Engineer: The target is YcfL, an outer membrane lipoprotein from Vibrionaceae. The site spans several of its beta strands and the nearby loops, and the binder is a 64-residue minibinder.

Target sequence: MKYLSILLFAFALTACSTTTSGISIESSNQNVVIGNSSLANRLSIERATVGHNNGLMKAGVPVTSKINSDLELQYRFYWYDGQGLEISGSDSPWRQFILHGKDTMTLQAMARSLEAKQYRIYIREANY

Starting binder: QNYNIIIAPDFKDPKEEEKFQKVLSRFFSKLIREGKMKELEELVAKYNGDPEALKKAFKKYLNQ

The predicted pose of the binder on its target:
């Protein structure tokens, strides 16, 4: 009886620690990247990545300029928990950088909550 | 494989941008909750970056 109780407890913990199957598509390739049409024509967005640092989700979005001149850009991350609820109350800051012509830069952010399981990025021109 | 979904709406002013970001967040939340992120991929593939068609499709899903 006591070994069965231990086994059931361990099984329940394993089941509780697994991610929900209802959003597993996000783990394969579903990091959404948002831009406007004019800027989207001037950028190439490489595959967005997910990492973790001390349990916090880390986003990485490589961006390449298709034009020869500098682009002054801003970006902002939006974070979501495992139930799809947007994590508010911790406004993701606008970040600004210059993307030199034909250059590549990886836009990075780390979630501020262990609840973050999904993200999207918004990229815009700084003077827009 | 196309791992990125790019949506490029053309805003007429900053107030419209703010409203769209709120709508998009609710749409994305709905997709995550319902496990329908594959449908977003299909919408993007179908419209090939047409921002007006994508925006219309998002509003349709939100109003269901």
């Amino acid at each position: 009886m006591k070994y069965l109780s231990i086994l059931l407890f361990a099984f329940a913990l394993t089941a509780c620690s697994t991610t929900t199957s209802g959003i597993s598509i996000e783990s394969s390739n579903q990091n959404v990247v948002i831009g406007n049409s004019s800027l989207a024509n001037r950028l190439s967005i490489e595959r967005a990545t997910v990492g973790h640092n001390n349990g916090l989700m880390k986003a990485g979005v490589p961006v390449t300029s298709k034009i020869n001149s500098d682009l002054e850009l801003q970006y902002r991350f939006y974070w979501y928990d495992g139930q799809g609820l947007e994590i508010s109350g911790s406004d993701s800051p606008w970040r600004q950088f210059i993307l030199h012509g034909k250059d590549t830069m990886t836009l990075q952010a780390m979630a501020r909550s262990l609840e973050a399981k999904q993200y999207r990025i918004y990229i815009r021109e700084a003077n827009y | 494989q196309n791992y990125n979904i790019i949506i490029a709406p053309d805003f007429k002013d900053p107030k419209e941008e703010e409203k769209f970001q709120k709508v998009l967040s609710r749409f994305f939340s709905k997709l995550i909750r319902e496990g329908k992120m594959k449908e977003l991929e299909e919408l993007v593939a179908k419209y090939n970056g047409d921002p007006e068609a994508l925006k219309k499709a998002f509003k349709k899903y939100l109003n269901q």

Analyst: The binder meets this site mainly through a strand and its first helix. However believable they seem, all structures and binding effects here are computed, not measured. Each candidate is built on and compared with the template, the best design so far.

Engineer: In the binder's first helix, Ser25 hydrogen-bonds to target Tyr80 and Glu86. What does Ser25Ile do?

Analyst: The calculation strongly disfavors it, and no reliable binding arrangement emerges. Isoleucine has no hydroxyl and probably crowds a spot suited to a small polar group.

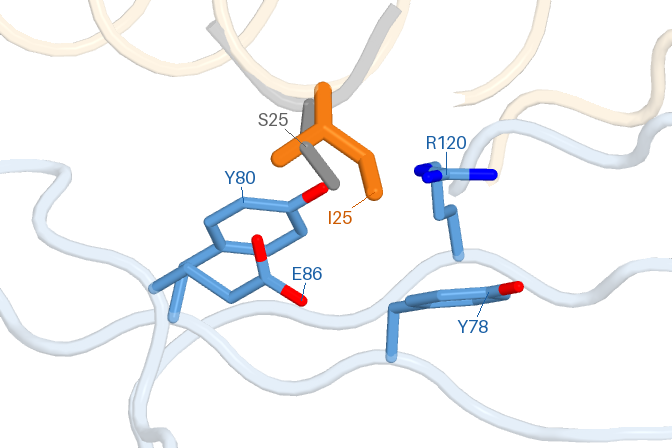
Ser25Ile is overlaid on the template's pose near target Tyr80 and Glu86, with the old side chain gray, the new one orange and target residues blue. Each close-up shows one of several predicted models, with close polar atoms joined by dashes; the description keeps to bonds found in a majority of the models.

Engineer: Its neighbor Leu24 rests against target Arg120. How about Leu24Ile?

Analyst: That is predicted to stabilize the complex, and it becomes the template. Ile24 only grazes target Val33 and Arg120, but the binder shifts, and its Asn4 trades bonds to target Ile45, Glu46 and Ala48 for backbone pairing with target Gln30. The benefit may come from this repositioning.

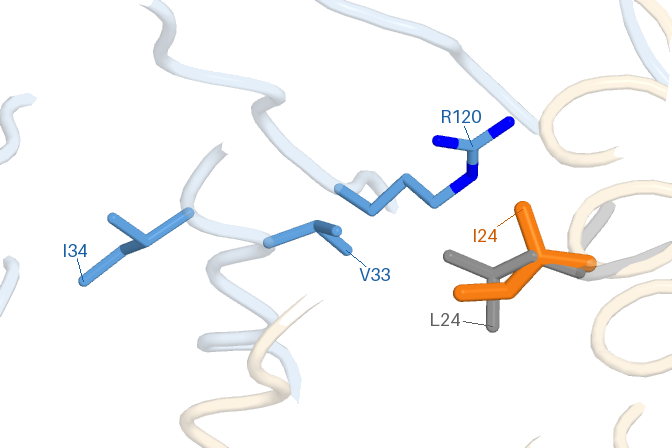
Leu24Ile is shown with target Val33, Ile34 and Arg120.

Engineer: Binder Ala8, in a loop, pairs its backbone with target Ile34 and touches target Gly35. What about Ala8Gly?

Analyst: It is expected to hurt, so the template stands. The backbone bond survives, but the Gly35 contact goes with the methyl group, which may explain the cost.

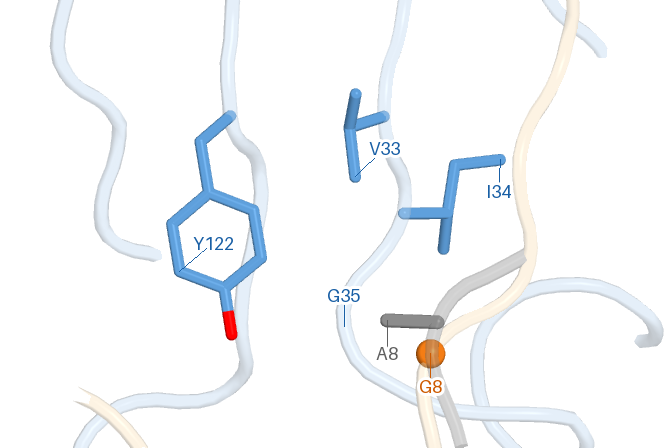
Ala8Gly is shown beside target Ile34 and Gly35.

Engineer: And Glu41Gln, in the binder's second helix, where the glutamate has no lasting target contact?

Analyst: The prediction is essentially unchanged, and the substitution is not kept. Glutamine finds no partner either, so this charge seems unimportant, although binder Tyr3 loses some packing.

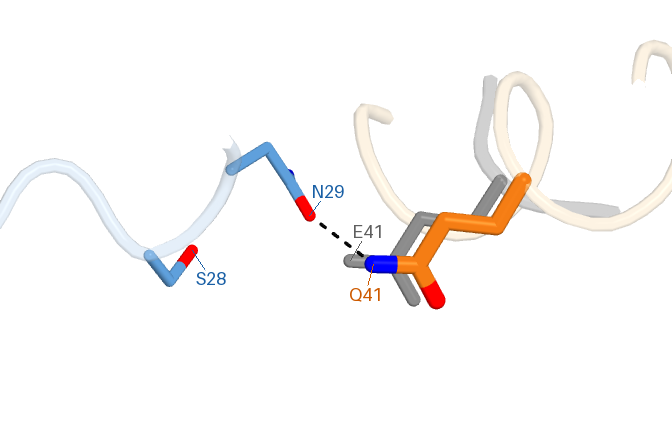
Glu41Gln appears with target Ser28 and Asn29.

Engineer: What about Ala8Gly+Phe20Tyr? Ala8 meets target Ile34 and Gly35, while Phe20, in the first helix, brushes target Val33.

Analyst: The calculation favors the pair, and both enter the template. Gly8 keeps only the backbone bond, and Tyr20 still just brushes Val33. Since Ala8Gly alone is unfavorable, the tyrosine probably supplies the gain, alone or together with glycine, but the contacts don't show how.

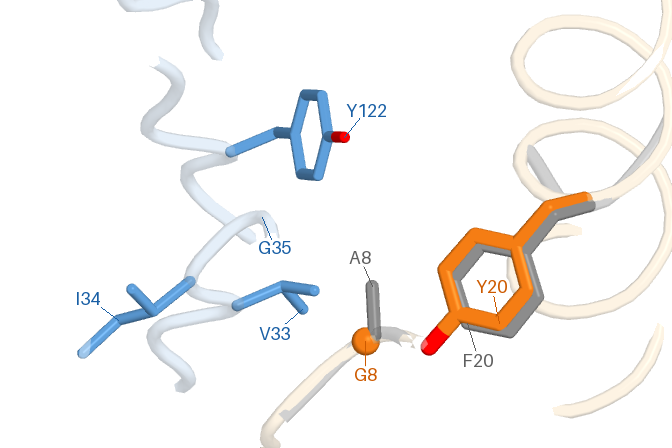
Ala8Gly+Phe20Tyr is shown with target Val33, Ile34, Gly35 and Tyr122.

Engineer: Glu17, in the binder's first helix, forms a salt bridge with target Arg124 and hydrogen-bonds to target Tyr122 and Tyr128, lying against each. What happens with Glu17Asp?

Analyst: It is predicted to destabilize the complex greatly. Asp17 keeps the salt bridge and bonds to target Ser21 and Tyr122, but the packing and the Tyr128 bond vanish, and the binder moves. Charge alone seems insufficient without glutamate's reach.

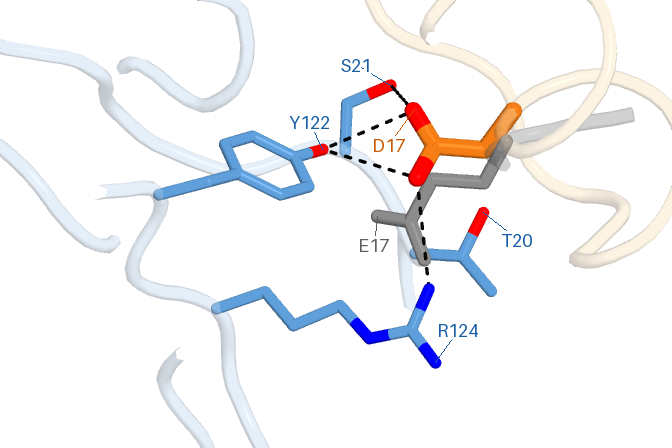
Glu17Asp is shown near target Ser21, Tyr122 and Arg124, with the old binder overlaid on the new pose.

Engineer: Further along that helix, Phe28 lies against target Asn31, Tyr80 and Arg120. How does Phe28Trp fare?

Analyst: It is disfavored by the calculation. Tryptophan touches the same residues, so its larger ring may simply fit this surface less comfortably.

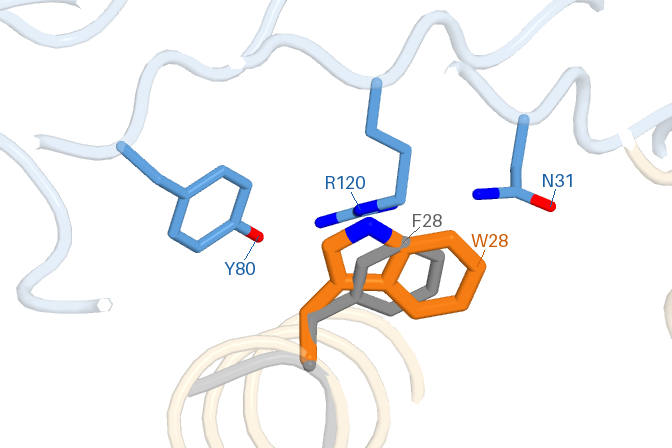
Phe28Trp is shown among target Asn31, Tyr80 and Arg120.

Engineer: Back at binder Glu17, with its bonds to target Tyr122, Arg124 and Tyr128, what does Glu17Trp do?

Analyst: It is expected to hurt badly, and the binder cannot be placed with confidence. A bulky neutral ring cannot form the salt bridge. Taken with aspartate, this suggests that both length and charge matter.

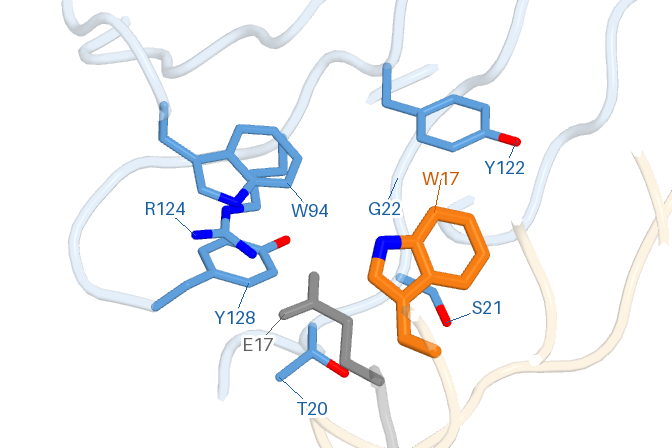
Glu17Trp appears with target Trp94, Tyr122, Arg124 and Tyr128.

Engineer: Consider Asn2Lys+Gln21Leu. Binder Asn2, in a loop, skims target Ser28 and Gln30. Gln21, in the first helix, hydrogen-bonds to target Arg120 and leans on target Tyr122.

Analyst: The pair is heavily disfavored by the calculation, with no dependable pose. Losing glutamine's hydrogen bond is a plausible cause, but the effect of the added lysine cannot be separated from it.

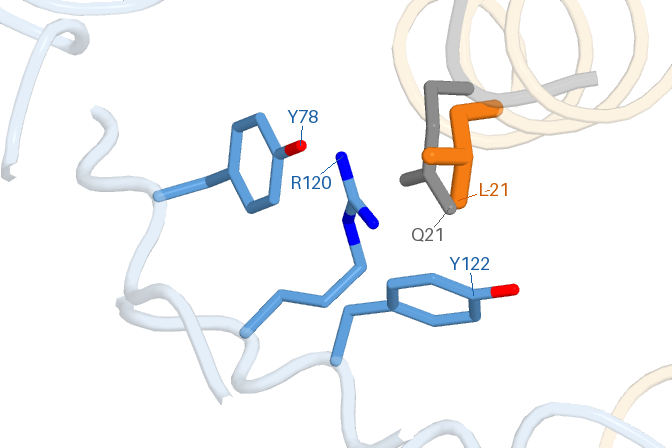
Gln21Leu is overlaid on the template's pose near target Tyr78, Arg120 and Tyr122.

Engineer: Ser29, on the same binder helix, hydrogen-bonds to the backbone of target Gly84. What about Ser29Ala?

Analyst: That is predicted to destabilize the complex. Alanine makes only glancing contact with target Tyr80 and Gly84, and the missing hydroxyl bond is the likely cost.

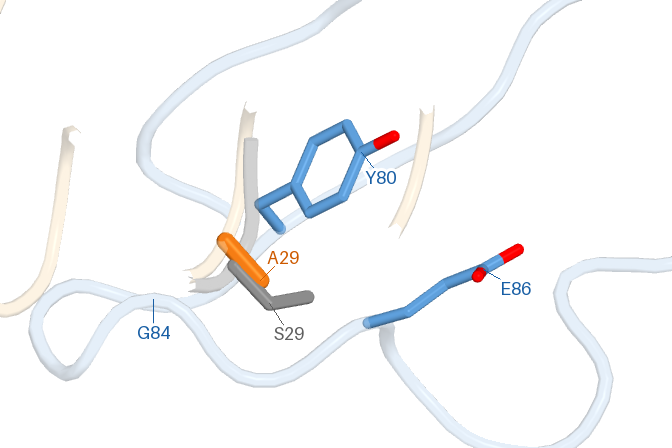
Ser29Ala is shown with target Tyr80, Gly84 and Glu86.

Engineer: And Pro9Glu+Phe28Arg? Binder loop residue Pro9 lightly touches target Gly35 and Asn36, while Phe28 sits against target Asn31, Tyr80 and Arg120.

Analyst: Together they are expected to hurt severely, and no convincing pose remains. Arginine may be repelled by target Arg120, and losing proline may loosen the loop, but neither can be blamed individually.

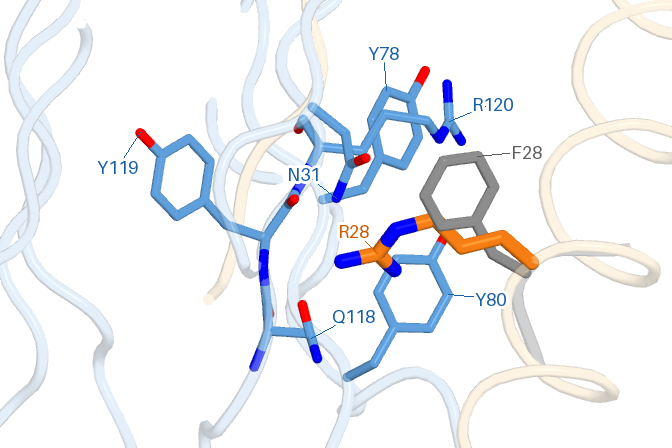
Phe28Arg is overlaid on the template's pose near target Asn31, Tyr80 and Arg120.

Engineer: In the binder's strand, Ile6 pairs its backbone with target Val32 and Ile34 and contacts target Val33. What does Ile6Leu do?

Analyst: The calculation rates it about level, so isoleucine stays. In a shifted pose, Leu6 pairs with target Ile121 and Ile123 and touches target Val33, Arg120 and Tyr122. The new pairing apparently offsets the loss of the old.

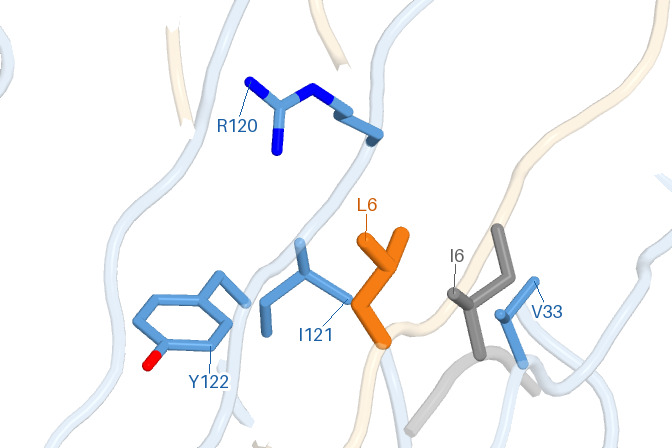
Ile6Leu is shown near target Val33, Ile121 and Tyr122, with the old binder overlaid on the new pose.

Engineer: What about Lys38Glu+Lys55Tyr? These lysines, in the binder's second and third helices, have no persistent target contact.

Analyst: The pair is expected to help and joins the template. Neither new residue engages the target steadily. Elsewhere, binder Tyr20 settles against target Val33 and Tyr122, while binder Glu17 and Tyr3 lose some packing. The effect may be indirect, through the binder's fold or charge, and neither substitution can take sole credit.

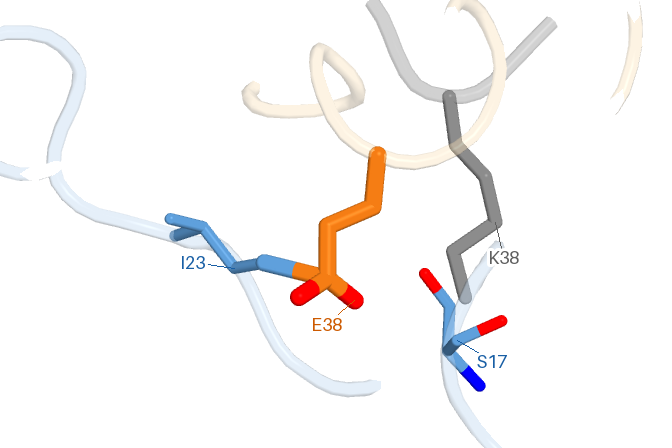
Lys38Glu appears with target Ser17 and Ile23.

Engineer: Binder strand residue Ile5 nestles against target Ile34 and Ile45. How does Ile5Gln fare?

Analyst: It makes little predicted difference and is not carried forward. Glutamine touches the same residues, perhaps because its methylene groups stand in for isoleucine's hydrocarbon.

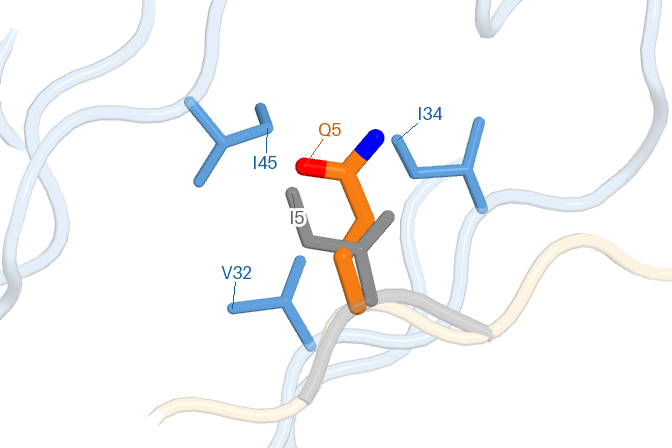
Ile5Gln is shown with target Val32, Ile34 and Ile45.

Engineer: Beside it, Asn4 pairs its backbone with target Gln30 and Val32 and hydrogen-bonds to target Asn31. What about Asn4Thr?

Analyst: It is predicted to stabilize the complex and is adopted. The pose shifts, and Thr4 pairs instead with the backbone of target Tyr119 and Ile121, while binder Asn2 also pairs with Tyr119. Since these are backbone bonds, threonine probably contributes through the preference of its branched side chain for an extended strand.

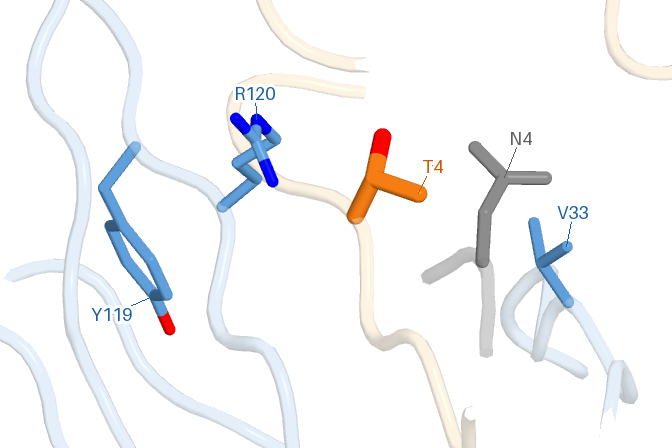
Asn4Thr is shown near target Val33, Tyr119 and Arg120, with the old binder overlaid on the new pose.

Engineer: Consider Asp10Leu+Phe58Tyr. Binder loop residue Asp10 touches target Arg124 but sits near the like charge of target Glu125. Phe58, in the third helix, grazes target Val33.

Analyst: The calculation strongly disfavors this candidate. The binder shifts, Leu10 rests on target Tyr122 and bonds to it through the backbone, and Tyr58 has no steady contact. Any relief of repulsion seems outweighed, whether by a rearranged loop or by the new hydroxyl disturbing the fold.

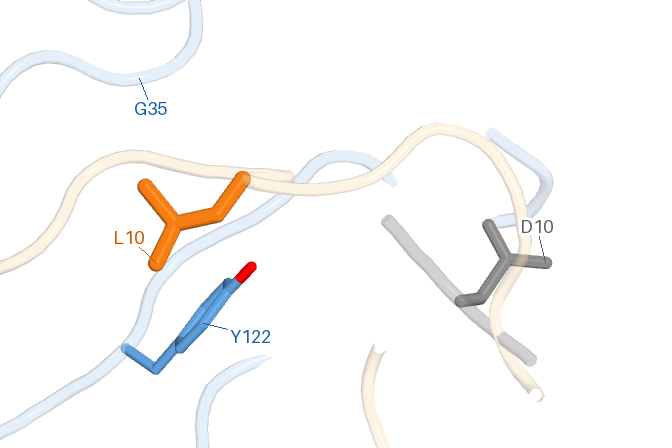
Asp10Leu is shown near target Gly35 and Tyr122, with the old binder overlaid on the new pose.

Engineer: And Ile32Arg+Met37Gln? Ile32, in the binder's first helix, covers target Tyr80, Gly84 and Gln118, and Met37, in the second, just reaches Gln118.

Analyst: They are expected to hurt. Arg32 keeps those contacts and adds a hydrogen bond to Gln118, while Gln37 brushes target Asn31. The bond may not repay the loss of hydrophobic side chains, though either substitution could be responsible.

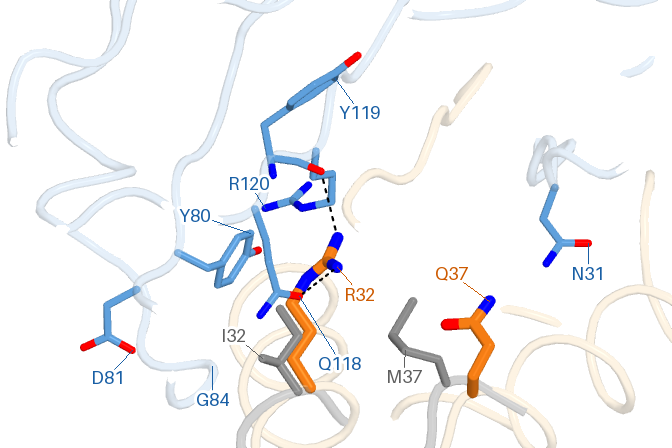
Ile32Arg+Met37Gln is shown with target Asn31, Tyr80, Gly84 and Gln118.

Engineer: Which design comes out best overall?

Analyst: The one carrying Asn4Thr+Ala8Gly+Phe20Tyr+Leu24Ile+Lys38Glu+Lys55Tyr. The calculation favors it over the start by a wide margin and models its interface confidently.

Final binder: QNYTIIIGPDFKDPKEEEKYQKVISRFFSKLIREGKMEELEELVAKYNGDPEALYKAFKKYLNQ

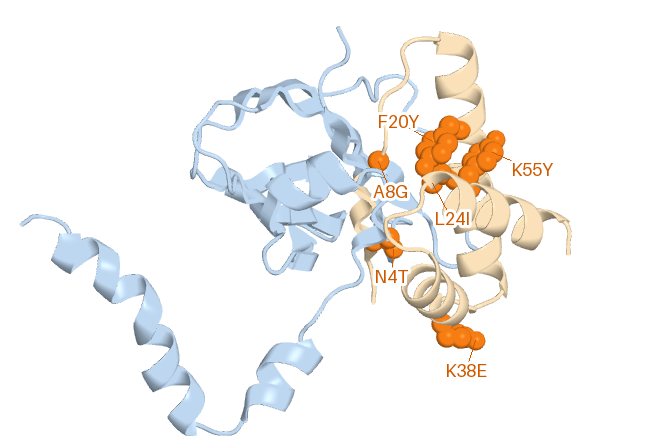
The final complex shows the target in pale blue and the binder in pale orange, with substituted side chains as orange spheres.

Engineer: So what does this target want from a binder?

Analyst: The predictions favor a binder strand, around positions 2 to 8, that pairs with target Tyr119, Ile121 and Ile123 on one side and target Val33, Gly35 and Asn36 on the other. Threonine suits position 4, while glutamine at 5 and leucine at 6 appear tolerated in earlier templates.

Along the binder's first helix, they favor glutamate at 17 reaching target Arg124, tyrosine at 20 and isoleucine at 24 against target Tyr122, and phenylalanine at 28 against target Tyr80 and Arg120. Small hydroxyl side chains suit 25 and 29, bonding to target Glu86 and Gly84 respectively.

They argue against a shorter or bulky residue at 17, a larger ring at 28, and removing either serine's hydroxyl. Keeping binder Pro9, Asp10, Gln21 and Ile32 also looks prudent, though that evidence comes only from paired substitutions.